The target was an anti-sigma factor from Gordonia.

Target sequence: MDVITEAAAAPVKLSVIAGADRLPIVRSVVERTLFIDDWSVDDVADVKLGVDEICSQLIAAAEPGSSIAVSIAAGPAGVTVQIDGWPDSAFAFDTAGFGWRVVETVTDAQTVAYVETGGGRQVVVRVAKSRTP

Starting binder sequence: NFYFYLYPPEVKKKIEVSKKKLEEKGYTIEEADKGGIIAKNGDLIVKIDFEKYTPEQLEEIFEALKNFDEDEIFKAIIKPN

Structure prediction before any mutation:
């Protein structure tokens, strides 16, 4: 009971400095998290691509010294990934742009929230993908 | 409509009613190339591939979308084991 509850409620989390040289770490964590649960190569590739695109855009606009936080909640039927970034206050995803269309193609649902903080802006992206049977 | 060939008439009618109700709730509904819809409302974008879901699962997805609750929507999209 407690172990099942903890597994269901305990996502894999990481935080890295907002730099492109940190993206291989993020990709590896996503990949390992899903492969442990025997996700297909194609589904893992899709999640990695979506996460990589979101992180790349947040990193390109990141305030100096800021981080990217990634939380991966995987289960038997699917995965939800939350990505937090702290970009400059003018940043917004262009949901009609090519990069966002990649995210829409490889994931099943996406949300973006822009949260005002005392000195800046926090961007919270969530994506979900159901597992291919 | 591609899904016209996938489902019995009563399921198709339910889908059309649900699409209208979502539009009344503020969603923009676009048709997907290979069967399905893309439902957009504000910053929320949900792609529903009709081939991935049973009619009962589709009903659950449409109900979650009507409630506009991100957690319910994401749970409905991720099919239970």
């Amino acid at each position: 009971m407690d172990v099942i509850t903890e597994a269901a409620a305990a996502p894999v989390k990481l935080s890295v400095i907002a730099g492109a040289d940190r993206l291989p770490i993020v990709r590896s964590v996503v990949e390992r998290t899903l492969f442990i649960d025997d996700w297909s190569v194609d589904d893992v590739a899709d999640v990695k691509l979506g996460v990589d695109e979101i992180c790349s855009q947040l990193i390109a606009a990141a305030e100096p010294g800021s981080s990217i936080a990634v939380s991966i909640a995987a289960g038997p039927a699917g995965v939800t990934v939350q990505i937090d970034g702290w970009p400059d206050s003018a940043f917004a995803f262009d949901t009609a742009g090519f990069g966002w269309r990649v995210v829409e193609t490889v994931t099943d649902a996406q949300t973006v929230a822009y949260v005002e903080t005392g000195g800046g802006r926090q961007v919270v992206v969530r994506v979900a993908k159901s597992r291919t049977p | 409509n591609f899904y016209f060939y996938l489902y019995p008439p009563e399921v198709k009618k339910k889908i059309e009613v649900s699409k209208k109700k979502l539009e009344e709730k503020g969603y923009t509904i676009e048709e997907a190339d290979k069967g399905g819809i893309i439902a957009k409302n504000g910053d929320l974008i949900v792609k529903i591939d009709f081939e991935k879901y049973t009619p009962e699962q589709l009903e659950e997805i449409f109900e979650a979308l009507k409630n506009f609750d991100e957690d319910e929507i994401f749970k409905a999209i991720i099919k239970p084991n």

All structures and effects on binding described here were computed predictions, not measurements.

In trial 1, p.Leu44Val + p.Tyr53Leu was a large predicted loss for binding against the starting design, which served as the first reference. Binder Leu44, on strand 3, had rested against target Thr111, while the binder's loop residue Tyr53 had no stable partner. The variant could not be placed reliably on the target, so contacts did not reveal which substitution was responsible.

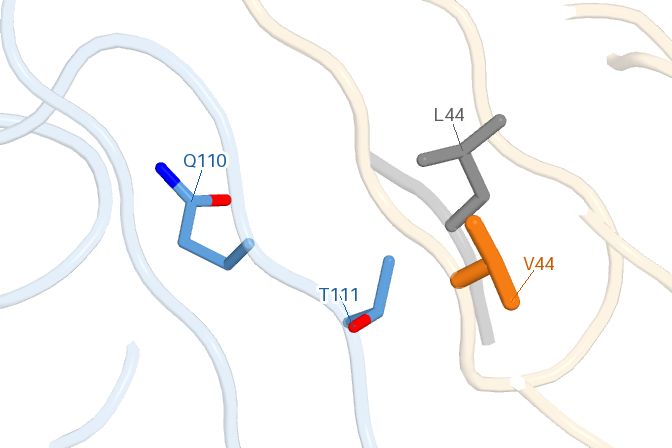
The site of p.Leu44Val, with the old side chain in gray, the new one in orange, and target Gln110 and Thr111 in blue. These views use one predicted model apiece and draw its polar contacts as dashes; some don't hold up in repeat predictions, and the text doesn't count them.

In trial 2, p.Lys40Leu + p.Phe74Val sharply reduced predicted binding. Binder Lys40, on strand 2, had made no lasting contact, but Phe74, on helix 4, had lain across target Thr80, Ala109, Thr111, Arg126, Val127 and Ala128. No convincing complex emerged. Valine was probably too small to cover this patch of target strands, although its effect was not isolated.

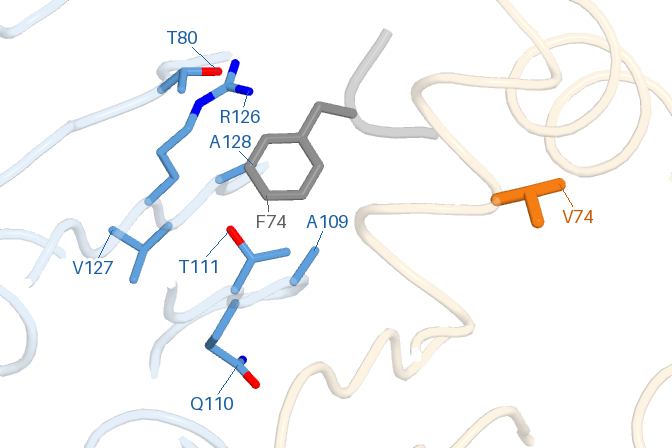
The site of p.Phe74Val, with target Thr80, Ala109, Thr111, Arg126 and Ala128.

As for p.Ile45Leu + p.Phe74Tyr, in trial 3, the binder was predicted to bind worse. Its Ile45, on strand 3, had touched target Thr95 and Trp100 and shared a backbone hydrogen bond with target Gln110. The variant's position was uncertain. Either the altered branching at binder position 45 or the cost of burying a hydroxyl at 74 could have mattered.

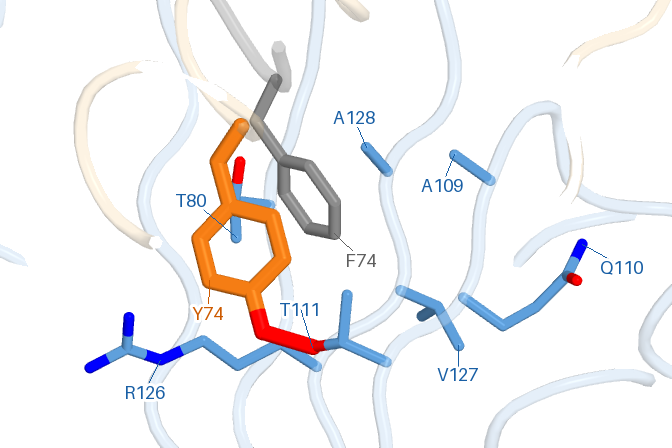
A view of p.Phe74Tyr among target Thr80, Ala109, Thr111, Arg126 and Ala128.

Trial 4, p.Val46Thr + p.Ile77Val, seemed to hurt modelled binding. Binder Val46, on strand 3, had only grazed target Asp108 and Ala109, and binder Ile77, on helix 4, had leaned on that same aspartate. One substitution added polarity and the other removed a carbon, but without a dependable complex their effects could not be separated.

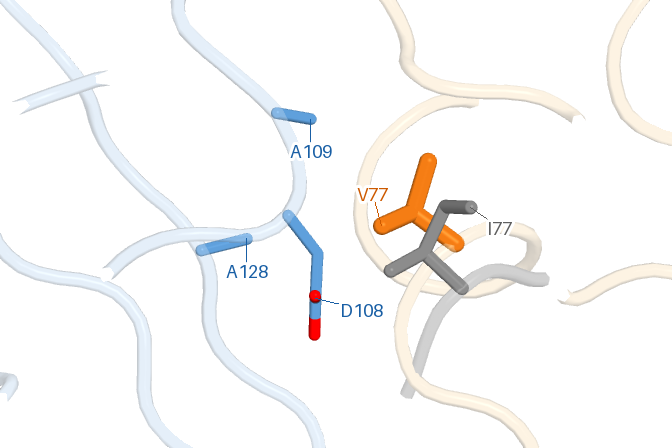
A view of p.Ile77Val beside target Asp108, Ala109 and Ala128.

In trial 5, p.Leu44Val + p.Ile78Leu was predicted to be roughly binding-neutral, and the reference stood. Binder Val44 kept the contact with target Thr111. On helix 4, Ile78 had met target Ala77, Gly78 and Ala128, whereas leucine met Ala128, Lys129 and Ser130. Among other shifts, binder Lys40 gained a salt bridge to target Glu104. The tolerance of Val44 here cast suspicion on p.Tyr53Leu in trial 1.

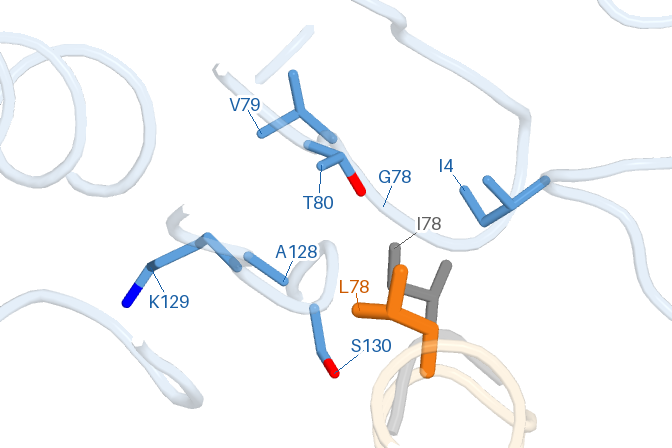
The surroundings of p.Ile78Leu, including target Gly78, Ala128, Lys129 and Ser130.

In trial 6, p.Asp43Ser boosted predicted binding and entered the reference. Asp43, in a binder loop, had simply rested against target Val112. Serine kept that contact and added hydrogen bonds to target Thr111 and the Val112 backbone, suggesting that a small hydroxyl suited this strand better than a carboxylate, which cannot donate such bonds. Binder Ile78 also exchanged target Ala128 for Lys129 and Ser130.

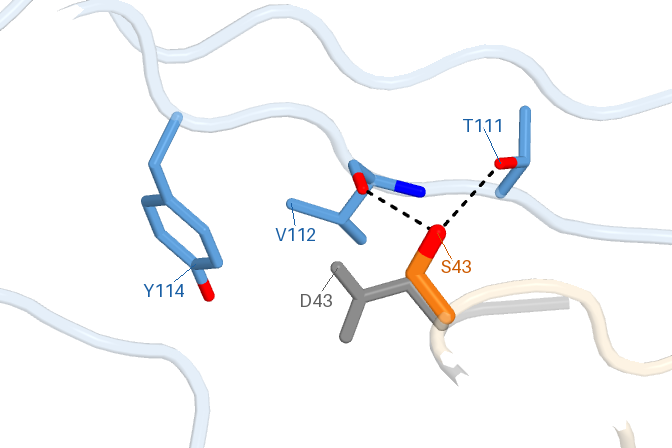
The site of p.Asp43Ser, with target Thr111, Val112 and Tyr114.

With p.Glu70Asn + p.Phe74Leu, in trial 7, the binder ended up binding far worse in the prediction, with no reliable placement. Its Glu70, on helix 4, had hydrogen-bonded to target Thr111 and formed a salt bridge with target Arg126. The shorter asparagine may have fallen short of Thr111, and leucine lacked the broad face of binder Phe74; either could have caused the loss.

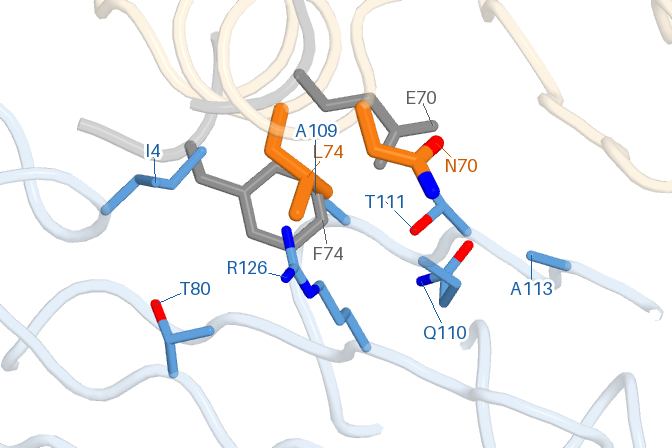
A view of p.Glu70Asn + p.Phe74Leu with target Thr80, Ala109, Thr111 and Arg126.

Trial 8, p.Ile78Asp, appeared to hurt computed binding severely. Binder Ile78 had lain against target Gly78, Lys129 and Ser130, and the aspartate variant found no well-defined position. A carboxylate is costly to strip of water, which plausibly made it a poor replacement for a nonpolar contact.

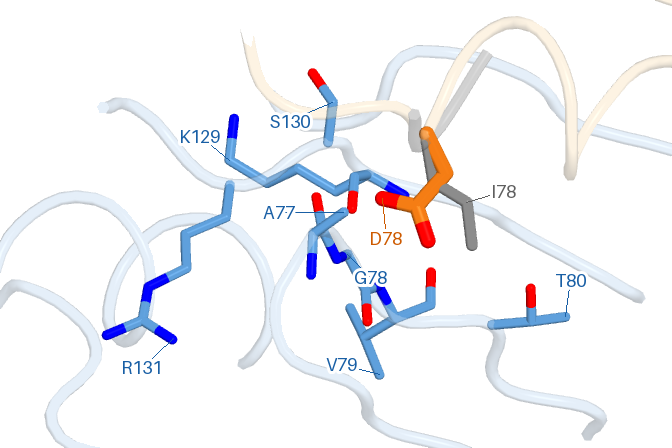
The surroundings of p.Ile78Asp, including target Gly78, Lys129 and Ser130.

In trial 9, p.Lys52Arg was a predicted gain for binding and was carried forward. The lysine, in a binder loop, had made a salt bridge with target Asp108 and a hydrogen bond to target Ser130. Arginine kept only the salt bridge, while binder Ile77 gained contact with target Ala109. The flat guanidinium group may have paired better with the carboxylate, though the contacts alone did not explain the gain.

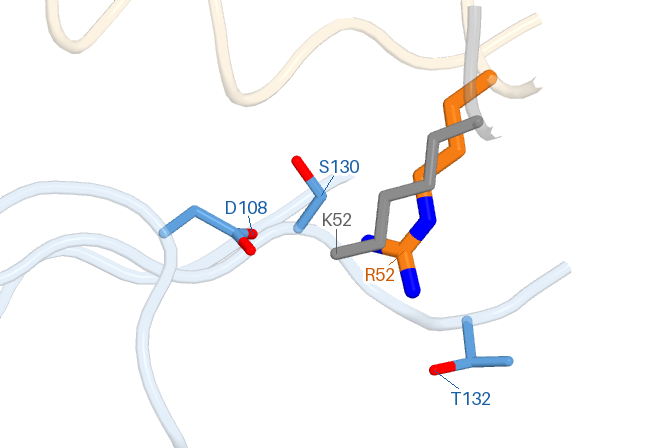
The site of p.Lys52Arg, with target Asp108, Ser130 and Thr132.

In trial 10, p.Asp71Pro greatly reduced predicted binding. Binder Asp71 had formed a salt bridge from helix 4 to target Arg126, and the variant gave no trustworthy complex. Proline removed both the charge and a backbone hydrogen-bond donor, so it may also have distorted the helix.

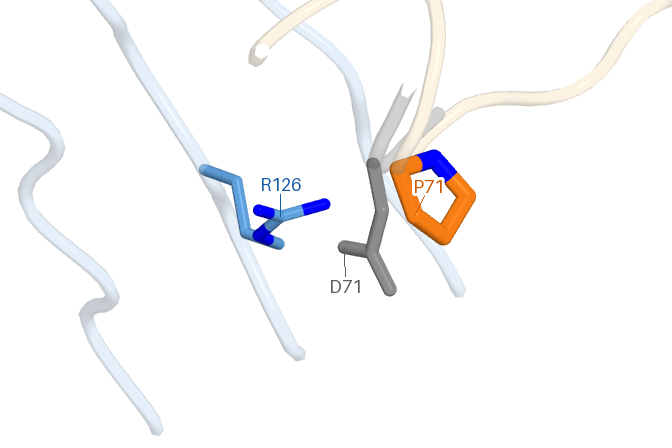
A view of p.Asp71Pro beside target Arg126.

As for p.Ile45Tyr, in trial 11, the binder was expected to bind worse. In the reference, its Ile45 touched target Glu104 and paired through the backbone with target Gln110. Tyrosine reached target Thr95, Trp100 and Val112 and hydrogen-bonded to Glu104, but the backbone pairing moved to Val112, and binder Ile77 left target Asp108. The ring seemingly won its contacts by displacing the strand from a better alignment.

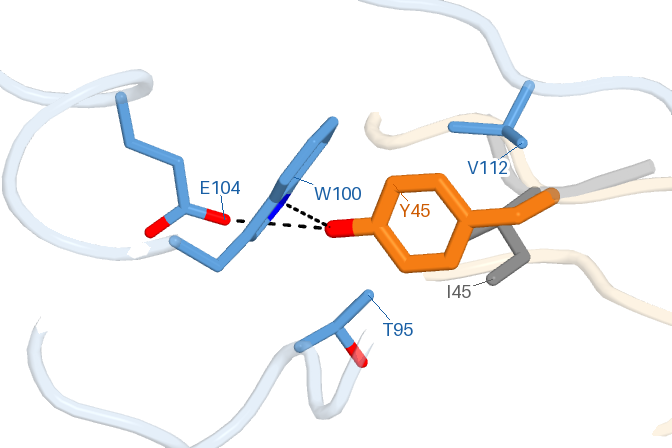
The surroundings of p.Ile45Tyr, with target Thr95, Trp100, Glu104 and Val112.

Trial 12, p.Lys75Ala, seemed to weaken modelled binding. Neither lysine nor alanine at this position on binder helix 4 engaged the target consistently, so the contacts offered no explanation.

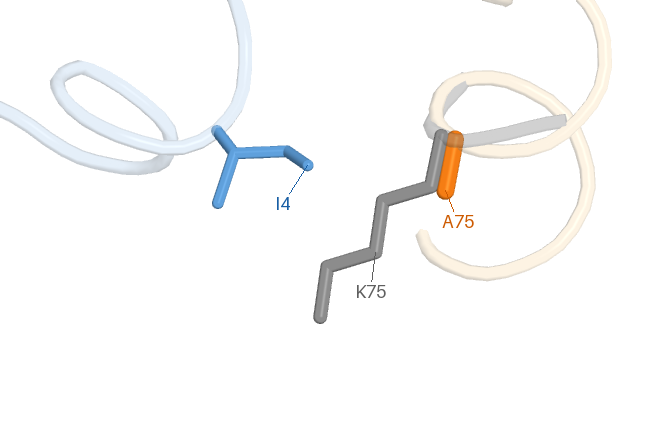
The site of p.Lys75Ala, with target Ile4.

In trial 13, p.Phe74Tyr + p.Lys75Phe was a large predicted loss for binding. Binder Phe74 had covered target Thr80, Ala109 to Thr111, and Arg126 to Ala128; the variant's placement was unresolved. Tyrosine at 74 had now featured in two losses, but replacing binder Lys75 had been unfavorable by itself, so the hydroxyl could not take all the blame.

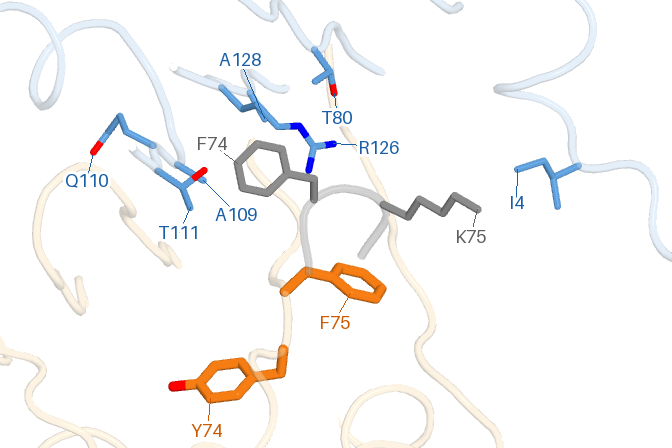
A view of p.Phe74Tyr + p.Lys75Phe with target Ile4, Thr80, Thr111 and Arg126.

In trial 14, p.Ile77Arg strongly reduced computed binding. Binder Ile77 had sat against target Asp108 and Ala109, with its backbone hydrogen-bonded to target Ser130. Despite the nearby negative charge, arginine yielded no credible complex. Its long, charged side chain perhaps did not fit, and binder Arg52 already supplied a partner for that aspartate.

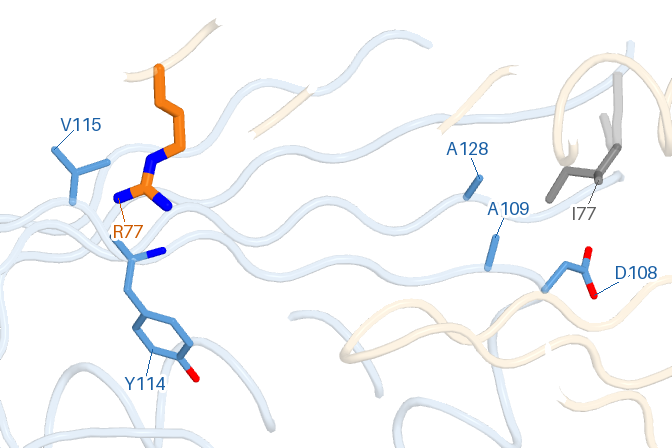
The surroundings of p.Ile77Arg, including target Asp108, Ala109 and Ala128.

With p.Lys79Tyr, in trial 15, the binder ended up with poorer predicted binding. Its loop residue Lys79 had only brushed target Ala77. Tyrosine made firmer contact there, and binder Ile78 gained target Ala128, but binder Ile77 lost target Asp108 and Ala109. The added packing evidently brought no net benefit.

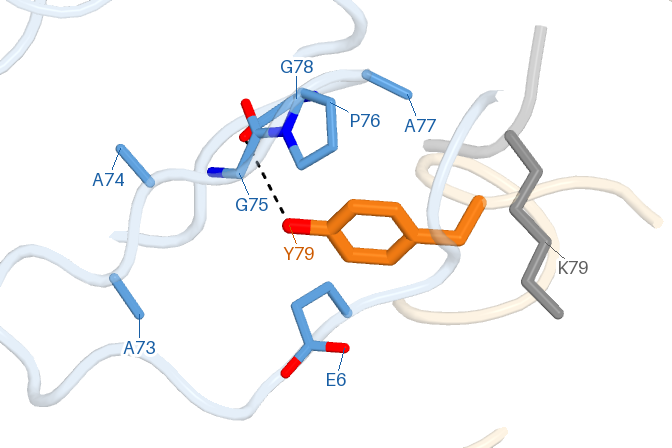
The site of p.Lys79Tyr, with target Pro76, Ala77 and Gly78.

Trial 16, p.Tyr53Ala + p.Ile78Leu, appeared to hurt predicted binding. Binder Leu78 added target Val79 and Ala128 to the existing Gly78 and Ser130 contacts, while Ala53 lost the tyrosine's faint touch on target Ser130. Binder Ile77 again left target Asp108 and Ala109. Since Leu78 had been tolerated in trial 5, removal of Tyr53 was the likelier cause, though an unproven one.

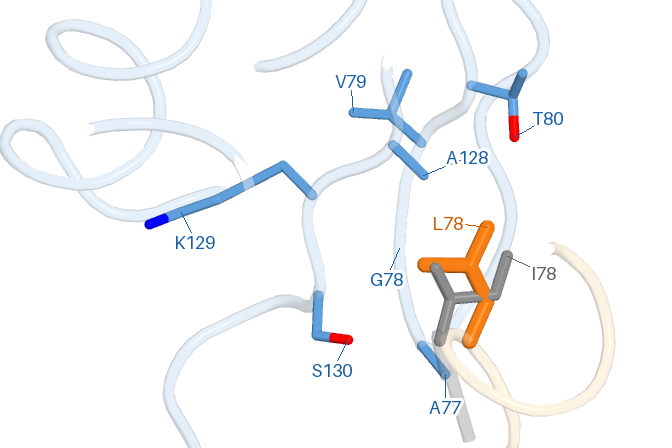
A view of p.Ile78Leu among target Gly78, Val79, Ala128 and Ser130.

In trial 17, p.Ile45Asn + p.Ile78Val was a computed gain for binding, and both substitutions joined the reference. Binder Asn45 gave up target Glu104 but kept the backbone pairing with target Gln110 and added another hydrogen bond to it. Binder Val78 lay against target Gly78 and Ala128 and formed a backbone hydrogen bond with that glycine. Binder Val46 settled onto target Ala109 as binder Ile77 left Asp108 and Ala109, so the loss of that packing was not necessarily harmful. The pair may have allowed a closer fit between backbones, but neither could be credited alone.

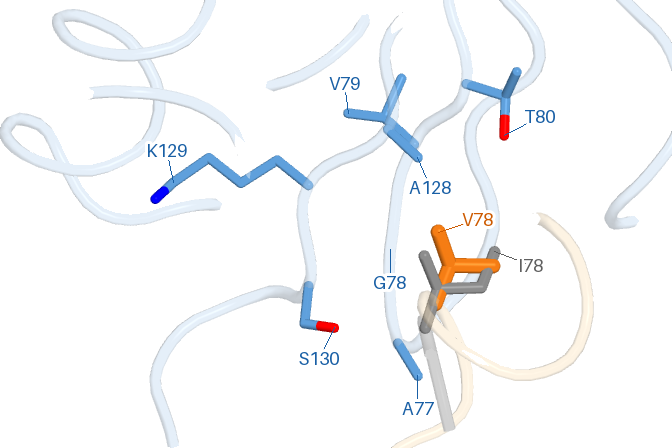
The surroundings of p.Ile78Val, including target Gly78, Ala128 and Ser130.

In trial 18, p.Glu70Gln + p.Lys79Glu improved predicted binding and produced a new reference. Binder Gln70 retained the hydrogen bond and packing with target Thr111 but lost the salt bridge to target Arg126, suggesting that reach and hydrogen bonding mattered more here than charge. Binder Glu79 lost the lysine's marginal contact with target Ala77, and binder Tyr53 gained a hydrogen bond to target Ser130. Each substitution's share remained unknown.

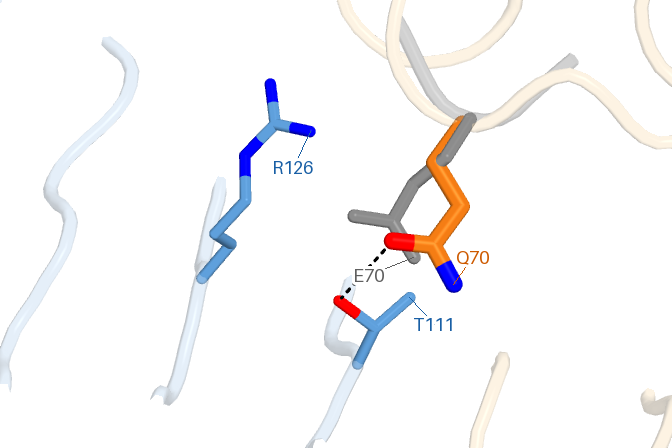
The site of p.Glu70Gln, with target Thr111 and Arg126.

As for p.Asp71Phe, in trial 19, the binder was predicted to bind far worse. Asp71 had provided its remaining salt bridge to target Arg126, and phenylalanine found no lasting contact in exchange. Together with the proline result, this pointed to a need for the carboxylate.

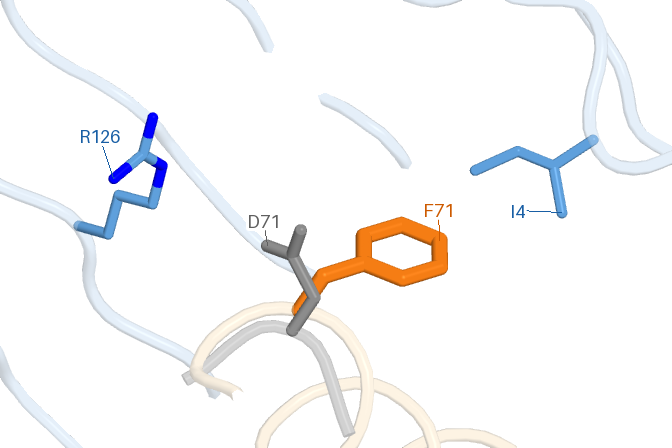
A view of p.Asp71Phe with target Ile4 and Arg126.

The best design was that of trial 18, which carried p.Asp43Ser + p.Ile45Asn + p.Lys52Arg + p.Glu70Gln + p.Ile78Val + p.Lys79Glu. Its interface was modelled with confidence, and its predicted binding was far better than that of the starting design.

Final binder sequence: NFYFYLYPPEVKKKIEVSKKKLEEKGYTIEEADKGGIIAKNGSLNVKIDFERYTPEQLEEIFEALKNFDQDEIFKAIVEPN

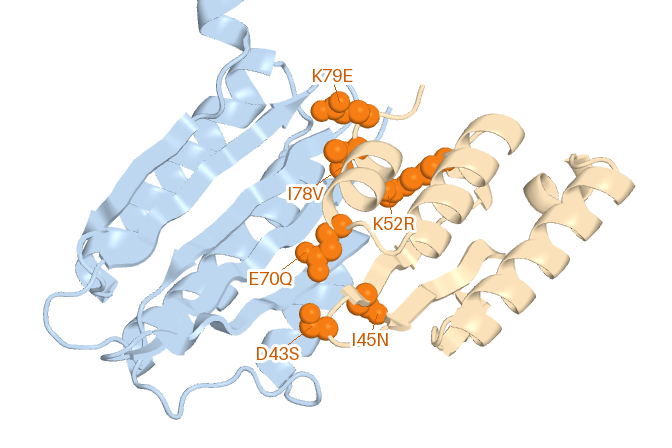
The whole final complex, with the target in pale blue, the binder in pale orange, and side chains that differ from the start as orange spheres.

The predictions favored a binder that paired strand 3 with the target strand running from Asp108 to Val112. Binder positions 45 and 47 supplied backbone hydrogen bonds to target Gln110 and Asp108, and the binder's Lys47, never varied, also bonded to the backbone of target Glu104 and Thr105. Around this pairing, the preferred binder side chains were a small hydroxyl at 43, arginine at 52 opposite target Asp108, and probably tyrosine at 53 near target Ser130. Asparagine at binder position 45 was favored in company with valine at 78.

On binder helix 4, the predictions favored a long hydrogen-bonding side chain at 70 for target Thr111, aspartate at 71 for target Arg126, and aliphatic residues at 77 and 78. The binder's Phe74 made the broadest contact, and every variant that replaced it fared worse, although each carried a second substitution. The binder changes to avoid, by these predictions, were arginine at 77, aspartate at 78, proline or phenylalanine at 71, alanine in place of Lys75, and tyrosine at 45 or 79, where extra packing came with poorer modelled binding.